A nanobody against a bacterial ArsR/SmtB family metalloregulator

The target, a transcription factor of the ArsR/SmtB family, has this sequence: MKLLIEQLLDMLKALSDKTRFRIFWILQKADAELCVCEIIDALDENQYNVSRHLKILKFSGLVKERKQGKFVYYSISRAGTKVYQALLDMVSSISDKQLPYDAYRLKQRLARRVNGRCVIGMH

The starting nanobody is: EVQLQASGGGLVQAGGSLRLSCAASRSDLRYRRRGWYRQAPGKQRELVASISSYGFTVYPDSVKGRFAISRDNAENTVYLQMNSLKPEDTAVYYCNTGDYGGEQFWGQGTQVTVSS

Folding the sequences together gives this model.
């Protein structure tokens, strides 16, 4: 069992990168699972770079991964601690105006879902 | 057992308005993305509107500016205000929760018919 301060520091280190912050931010805005393709498209980023950052976020405990068939999904982990909730509140304070292209591209991907699920791979 | 209760559908003339509502019985659903999808004959259920627990909304271009989704977390209910309705909006409308951990819940459909 890891001490609360160590858990916090791990999460803060993971969020101190702009790309990882953007990934966590769009996952919170989606308030749902996103497939990796949706994450790549929302950030308009390189697939290898996004995958590397997703691993770091997963190992920090900020996000969780679910594999199903050919799709890999990520979501915020919702750890239920006061520390985790405070981090969510901090990230949510960053408005769409601060990341307008990420917000726009995320909305475009979510609008394409069929039966509530991702059906379109990478563009 | 039904987790989501949709209501408010009906027949309306083109240019008219309808308001759909979707009440959820499980309290944890107030912390999940909620949405409306519609299915016309021969088509898949496609997104009409969705809203996160933090108020982040998504609309396809076909309804943007005409439809507005809102939520009341105290009532655990989401609403879809549909204005300037067109015959093309005729469909069965379904409310759902967002896909979270591979789990979605769907309400029963409510028919919206827009006559010309």
């Amino acid at each position: 069992m890891k001490l609360l301060i160590e858990q916090l520091l791990d999460m803060l280190k993971a969020l101190s990168d702009k790309t990882r912050f953007r990934i966590f931010w769009i996952l919170q805005k989606a308030d749902a699972e996103l497939c990796v393709c949706e994450i790549i498209d929302a950030l308009d980023e390189n697939q290898y770079n996004v995958s590397r950052h997703l691993k770091i976020l997963k190992f920090s405990g900020l996000v969780k991964e679910r594999k199903q068939g050919k799709f890999v999904y990520y979501s915020i982990s919702r750890a239920g601690t006061k520390v985790y909730q405070a981090l969510l509140d901090m990230v949510s304070s960053i408005s769409d105006k601060q990341l307008p292209y990420d917000a726009y591209r995320l909305k475009q991907r979510l609008a394409r879902r069929v039966n509530g699920r991702c059906v379109i791979g990478m563009h | 057992e039904v987790q989501l209760q949709a209501s408010g559908g009906g027949l309306v003339q083109a240019g008219g308005s309808l308001r759909l509502s979707c009440a959820a019985s499980r309290s944890d659903l107030r912390y999940r993305r909620r949405g409306w999808y519609r299915q016309a004959p021969g088509k898949q259920r496609e997104l009409v509107a969705s809203i996160s627990s933090y108020g982040f909304t998504v609309y396809p271009d076909s309804v943007k500016g005409r439809f507005a989704i809102s939520r009341d977390n105290a009532e655990n209910t989401v609403y879809l205000q549909m204005n300037s309705l067109k015959p093309e909006d005729t469909a069965v409308y379904y409310c759902n929760t967002g896909d979270y951990g591979g789990e979605q819940f769907w309400g029963q459909g409510t028919q919206v018919t827009v006559s010309s």

Residues are numbered sequentially along each chain, not by an antibody scheme. All structures and effects on binding described here are computed, not measured.

The site includes the target's loop from Asp31 to Glu33, nearby Arg78, a helical surface from Ala103 to Ala111, and a loop from Arg113 to Arg117. The nanobody's CDR1 and CDR2 meet the first loop, CDR2 also covers the helix, and the framework lies along the second loop. CDR3 reaches both loops. Each step modifies the baseline, the best design so far.

The first step is G102E, in CDR3, and computed binding goes down sharply. The backbone of Gly102 hydrogen-bonds to target Glu33 and Arg117, whereas the variant has no reliable placement. The loop may need glycine's small size or flexibility here.

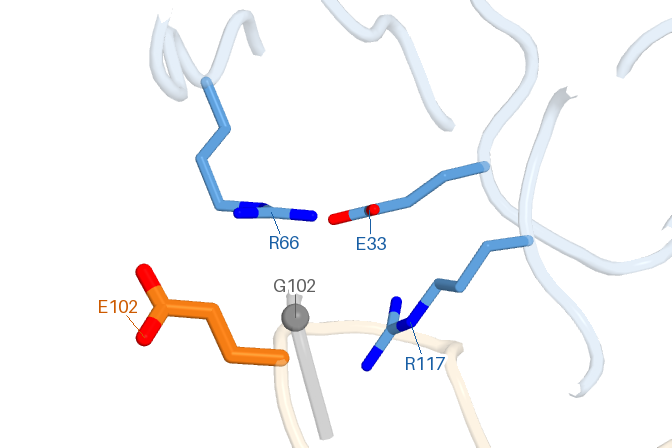
G102E near target Glu33, Arg66 and Arg117, with the old side chain gray, the new one orange and target residues blue. In every panel, a dashed line is a polar contact in that particular model; the discussion ignores those that don't recur across predictions.

S52H+S53R+Y100H ranks far lower. In CDR2, Ser52 rests against target Asp31 and Ser53 hydrogen-bonds to it, while Tyr100 of CDR3 contacts target Ala32, Ser75 and Arg78. The altered binder finds no dependable fit, and the blame cannot be divided among the replacements.

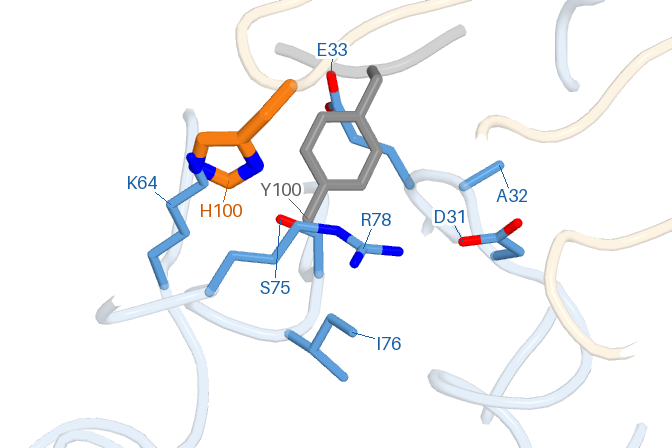
Y100H laid onto the baseline pose, near target Ala32, Ser75 and Arg78.

S53W+Y59F+D99P is predicted to destabilize the complex severely, leaving its arrangement uncertain. Ser53 loses its hydroxyl, as does Tyr59, which only grazes target Ala111. Asp99 had a salt bridge to target Arg117 and a backbone hydrogen bond with target Glu33. Proline lacks both the charge and the amide hydrogen, a plausible but unisolated cause.

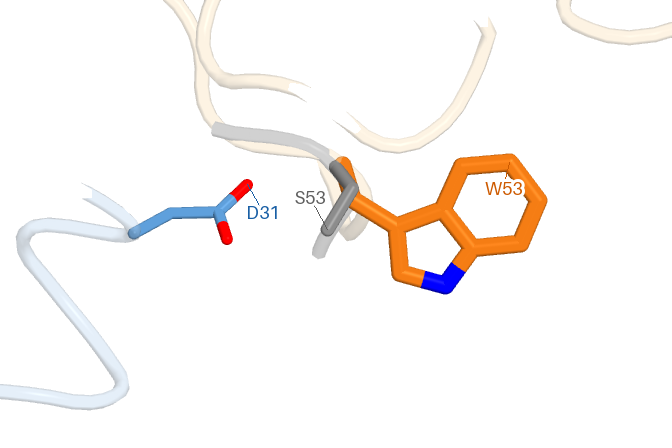
S53W laid onto the baseline pose, beside target Asp31.

With T57E, predicted affinity is essentially unchanged. Threonine and glutamate alike only brush target Lys107 from CDR2, so the new charge gains no salt bridge. The baseline stands.

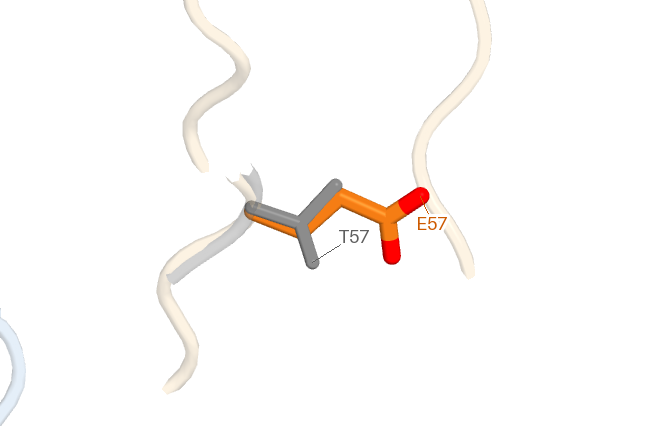
T57E, with no target residue close enough to be drawn.

Y31I, in CDR1, is expected to help and becomes the baseline. The tyrosine made only glancing contact with target Asp31 and Arg78. Isoleucine packs against Arg78, and binder Arg33 gains a hydrogen bond between its backbone and that of target Asp31. The compact side chain may let the loop settle more closely.

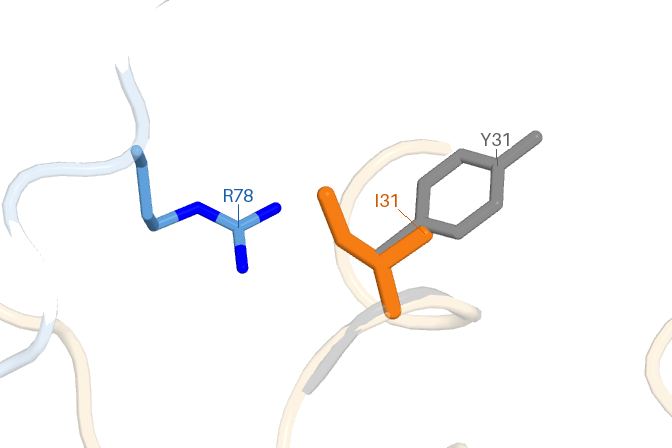
Y31I beside target Arg78.

Next comes G98E, and predicted affinity decreases steeply. Gly98 of CDR3 has no persistent target contact, so no lost interaction explains why the variant cannot be placed reliably. A side chain here might crowd or reshape the loop.

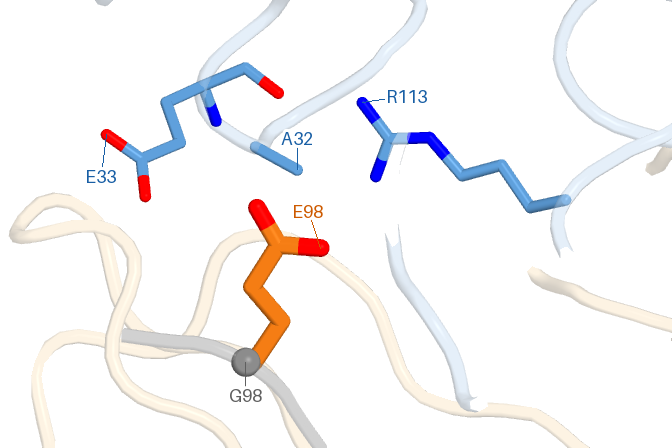
G98E laid onto the baseline pose, near target Ala32, Glu33 and Arg113.

S53P ranks far below the baseline and yields no convincing complex. Ser53 hydrogen-bonds to target Asp31 through both side chain and backbone. Proline can donate neither bond, and its ring may also distort CDR2.

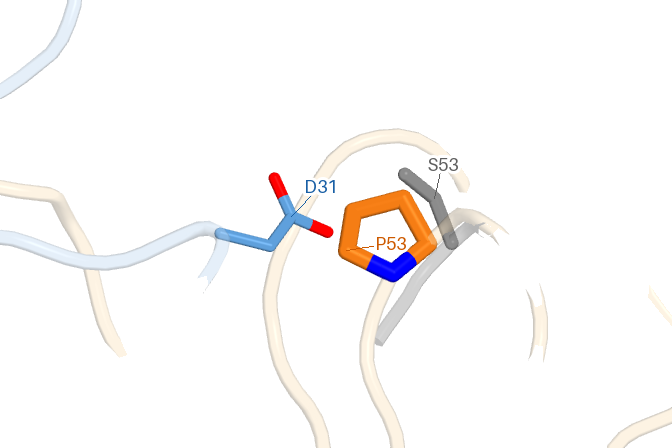
S53P laid onto the baseline pose, beside target Asp31.

For S53R+Y54N, computed binding goes up, and both replacements are kept. Arg53 retains the backbone bond to target Asp31 without the serine's side-chain bond. Asn54 gives up the tyrosine's packing against target Gln28, and framework Arg45 loses a backbone bond to target Asn115. These losses do not explain the gain, although positive charge near Asp31 may contribute. Evidently S53R need not be harmful, despite its part in the earlier triple replacement.

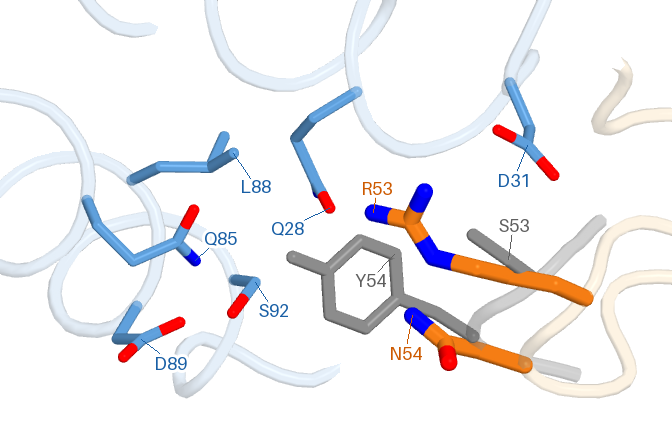
S53R+Y54N, with target Gln28 and Asp31 among the residues drawn.

R30H+Y100D is expected to hurt badly, and no clear binding mode emerges. Arg30 of CDR1 has no lasting contact in this baseline, but Tyr100 hydrogen-bonds to target Asp31 and lies against Ser75, Ile76 and Arg78. Aspartate might be repelled by the target's Asp31 and Glu33, though the effect of R30H cannot be separated.

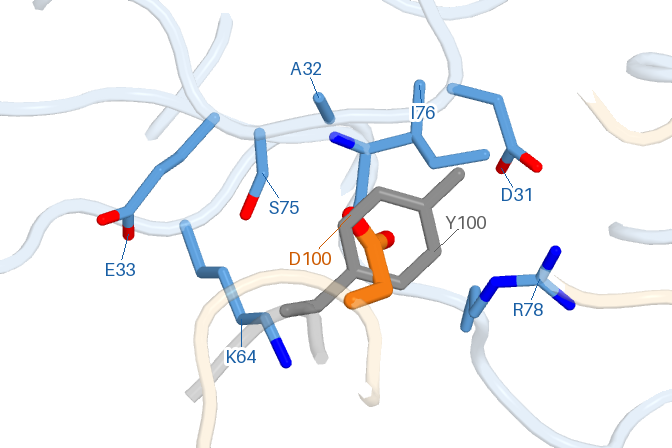
Y100D near target Asp31, Glu33, Ser75 and Arg78.

G102I makes computed binding go down a long way. The glycine's backbone bond to target Arg117 disappears, and isoleucine merely skims that residue and Arg66. Binder Gln104 also loses its packing against Arg117. Since acidic and hydrophobic side chains both fare poorly, the likely issue is space or backbone shape.

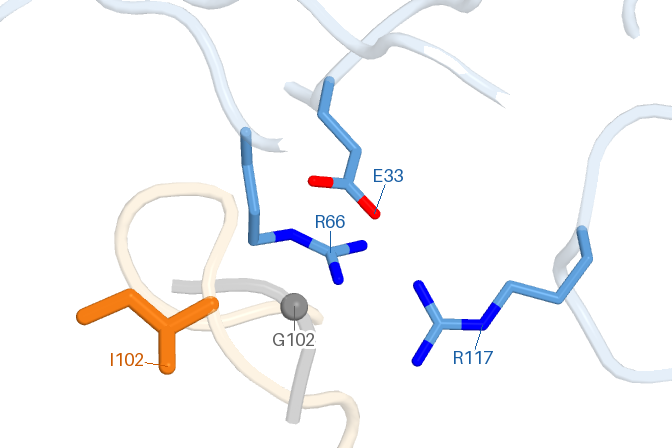
G102I near target Glu33, Arg66 and Arg117.

Predicted affinity decreases greatly with F56L, in CDR2. Phe56 sits among target Lys29, Asp96, Leu106 and Lys107, while the leucine variant has no settled position on the target. Hydrophobicity alone seems insufficient: a broad, flat ring probably covers the leucine and lysine carbons of this patch better.

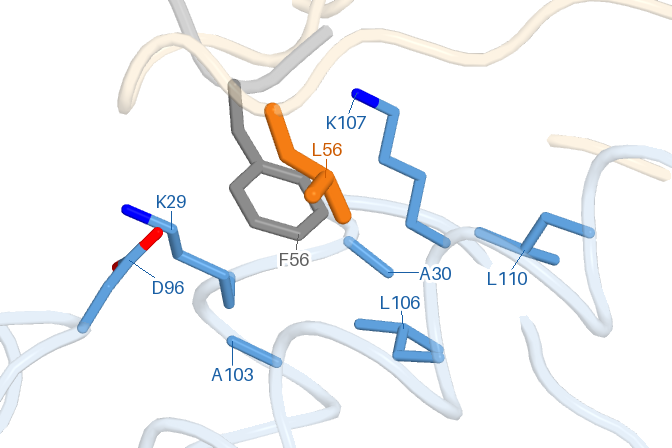
F56L among target Lys29, Asp96, Leu106 and Lys107.

R33F+S52K+G102M is predicted to destabilize the complex strongly, with no trustworthy orientation remaining. Binder Arg33 donates hydrogen bonds to the backbone of target Lys29 and Ala30, which a phenyl ring cannot do. Lysine adds bulk where Ser52 meets target Asp31, and methionine displaces the sensitive Gly102. Any of the three could be responsible.

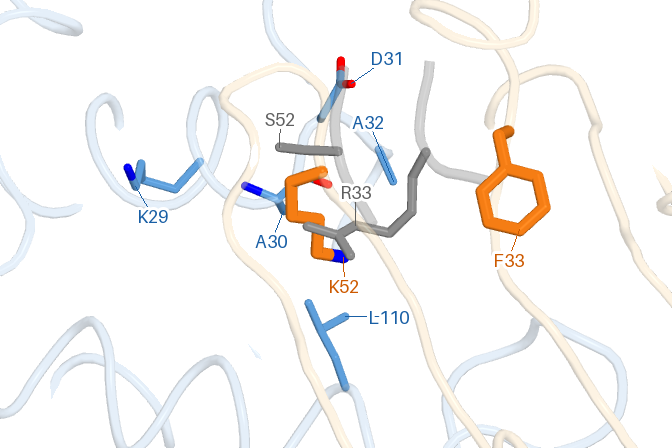
R33F+S52K laid onto the baseline pose, near target Lys29, Ala30 and Asp31.

R32G, in CDR1, ranks higher and is carried forward. Arg32 packed against target Asp31 but also brought positive charge close to target Arg78. Glycine hardly reaches Asp31, and binder Arg53 now packs there instead. Relief of repulsion is a possible reason, but Arg53 itself approaches Arg78, so added loop freedom may matter too.

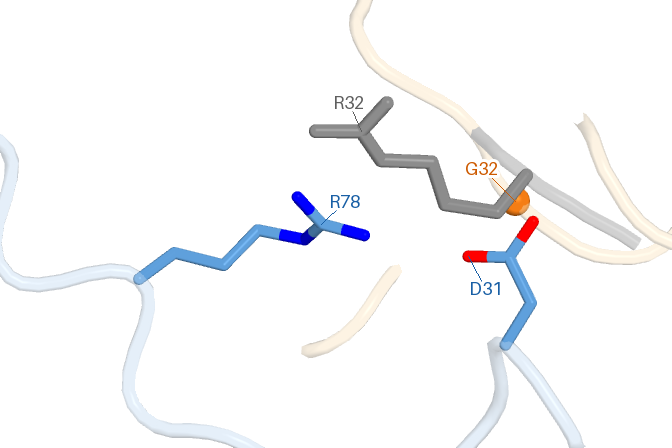
R32G near target Asp31 and Arg78.

With R34M+T57E+Y100S, predicted affinity increases, giving a new baseline. Position 34 in CDR1 makes no sustained target contact before or after, and Glu57 again only grazes target Lys107. Ser100 exchanges the tyrosine's contacts with target Asp31, Ala32 and Arg78 for a hydrogen bond to target Lys64. Binder Arg30 takes over from Arg53 in a salt bridge to Asp31, and Arg53 no longer lies close to Arg78. Binder Arg33 and Phe56 gain packing against target Ala32 and Ala103, respectively. No single replacement can claim the gain, but an aromatic ring at 100 is dispensable in this setting.

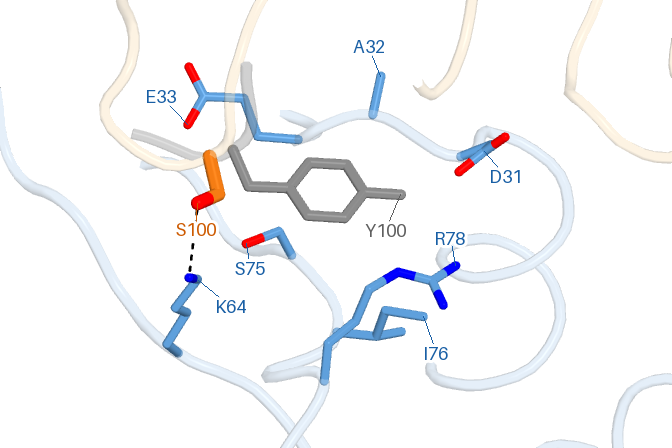
Y100S near target Asp31, Lys64 and Arg78.

V58W is expected to hurt considerably. Val58 of CDR2 fits against Lys107, Leu110 and Ala111 on the target helix, whereas the tryptophan variant cannot be positioned with confidence. The indole is probably too large for this space.

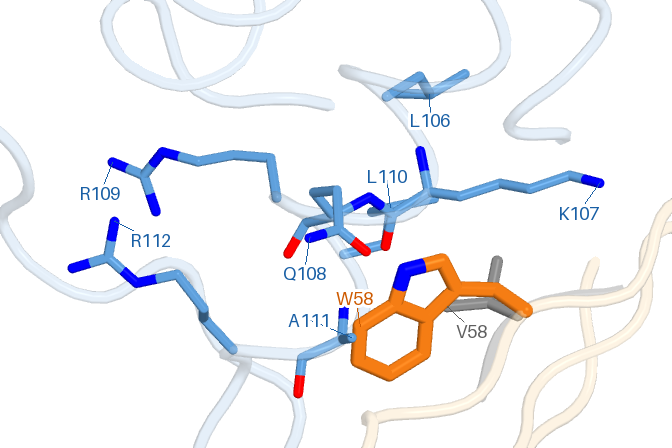
V58W laid onto the baseline pose, against target Lys107, Leu110 and Ala111.

S52G leaves computed binding about level and is not kept. Packing against target Asp31 fades to a light touch, while binder Asn54 gains hydrogen bonds to the backbone of target Gln28 and Lys29. The loss and gain may offset each other.

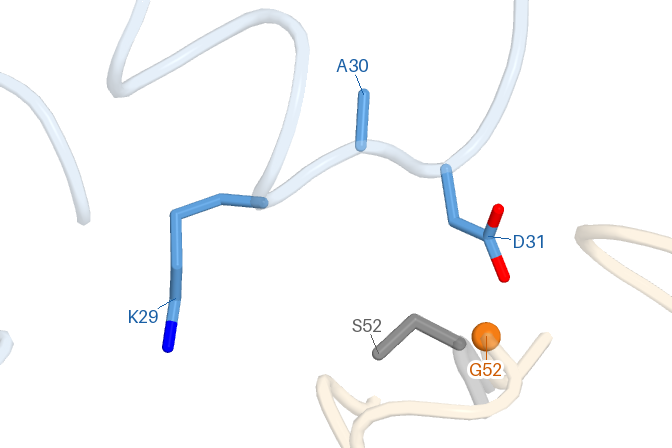
S52G near target Lys29, Ala30 and Asp31.

R53T ranks about the same as the baseline, so arginine stays. Threonine preserves the backbone bond to target Asp31 and adds one through its hydroxyl. Serine, arginine and threonine all support that backbone bond, suggesting that it matters more than the particular side chain.

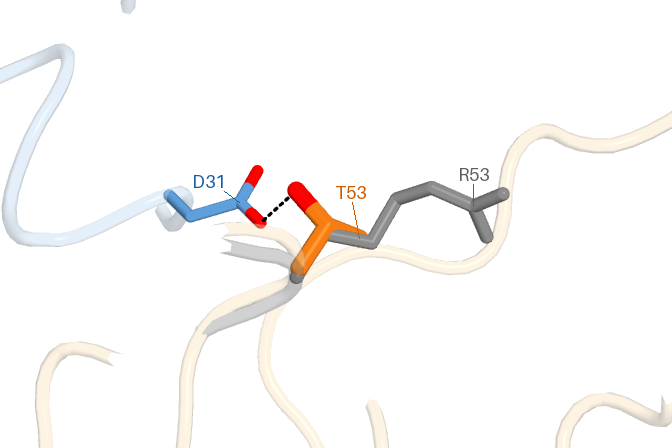
R53T beside target Asp31.

The best design carries Y31I+R32G+R34M+S53R+Y54N+T57E+Y100S. It ranks far higher than the start, and its interface is predicted with confidence: EVQLQASGGGLVQAGGSLRLSCAASRSDLRIGRMGWYRQAPGKQRELVASISRNGFEVYPDSVKGRFAISRDNAENTVYLQMNSLKPEDTAVYYCNTGDSGGEQFWGQGTQVTVSS

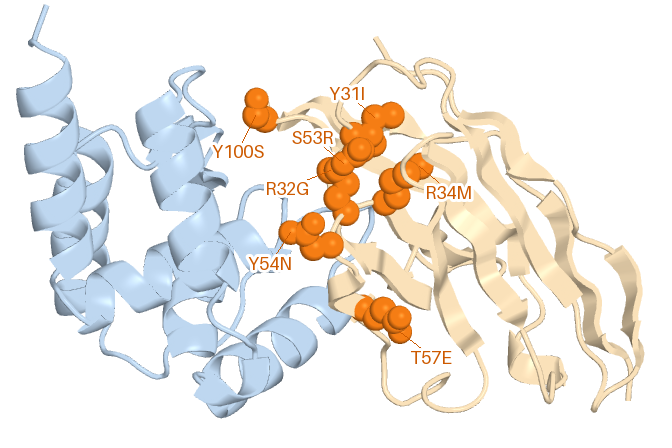
The final complex, with the target pale blue, the binder pale orange and side chains that differ from the start as orange spheres.

The predictions favor a binder that surrounds target Asp31 with hydrogen bonds and complementary charge. Binder Arg30 supplies a salt bridge, position 53 a backbone bond, and Arg33 bonds to the neighboring target backbone, although Arg33 is never varied alone. Position 52 accepts serine or glycine. Isoleucine at 31 and glycine at 32 are preferred to the larger originals, and serine at 100 offers a small polar partner for target Lys64.

On the helical patch, the predictions favor an aromatic Phe56 and a compact, hydrophobic Val58, while position 57 tolerates threonine or glutamate. Framework Tyr37, Gln44, Arg45, Leu47 and Trp106, all untested, line the target from Ala111 to Gly116, and the backbone of Gly102 holds target Arg117. The changes to avoid are proline at 53, leucine at 56, great bulk at 58, and side chains in place of the CDR3 glycines at 98 and 102.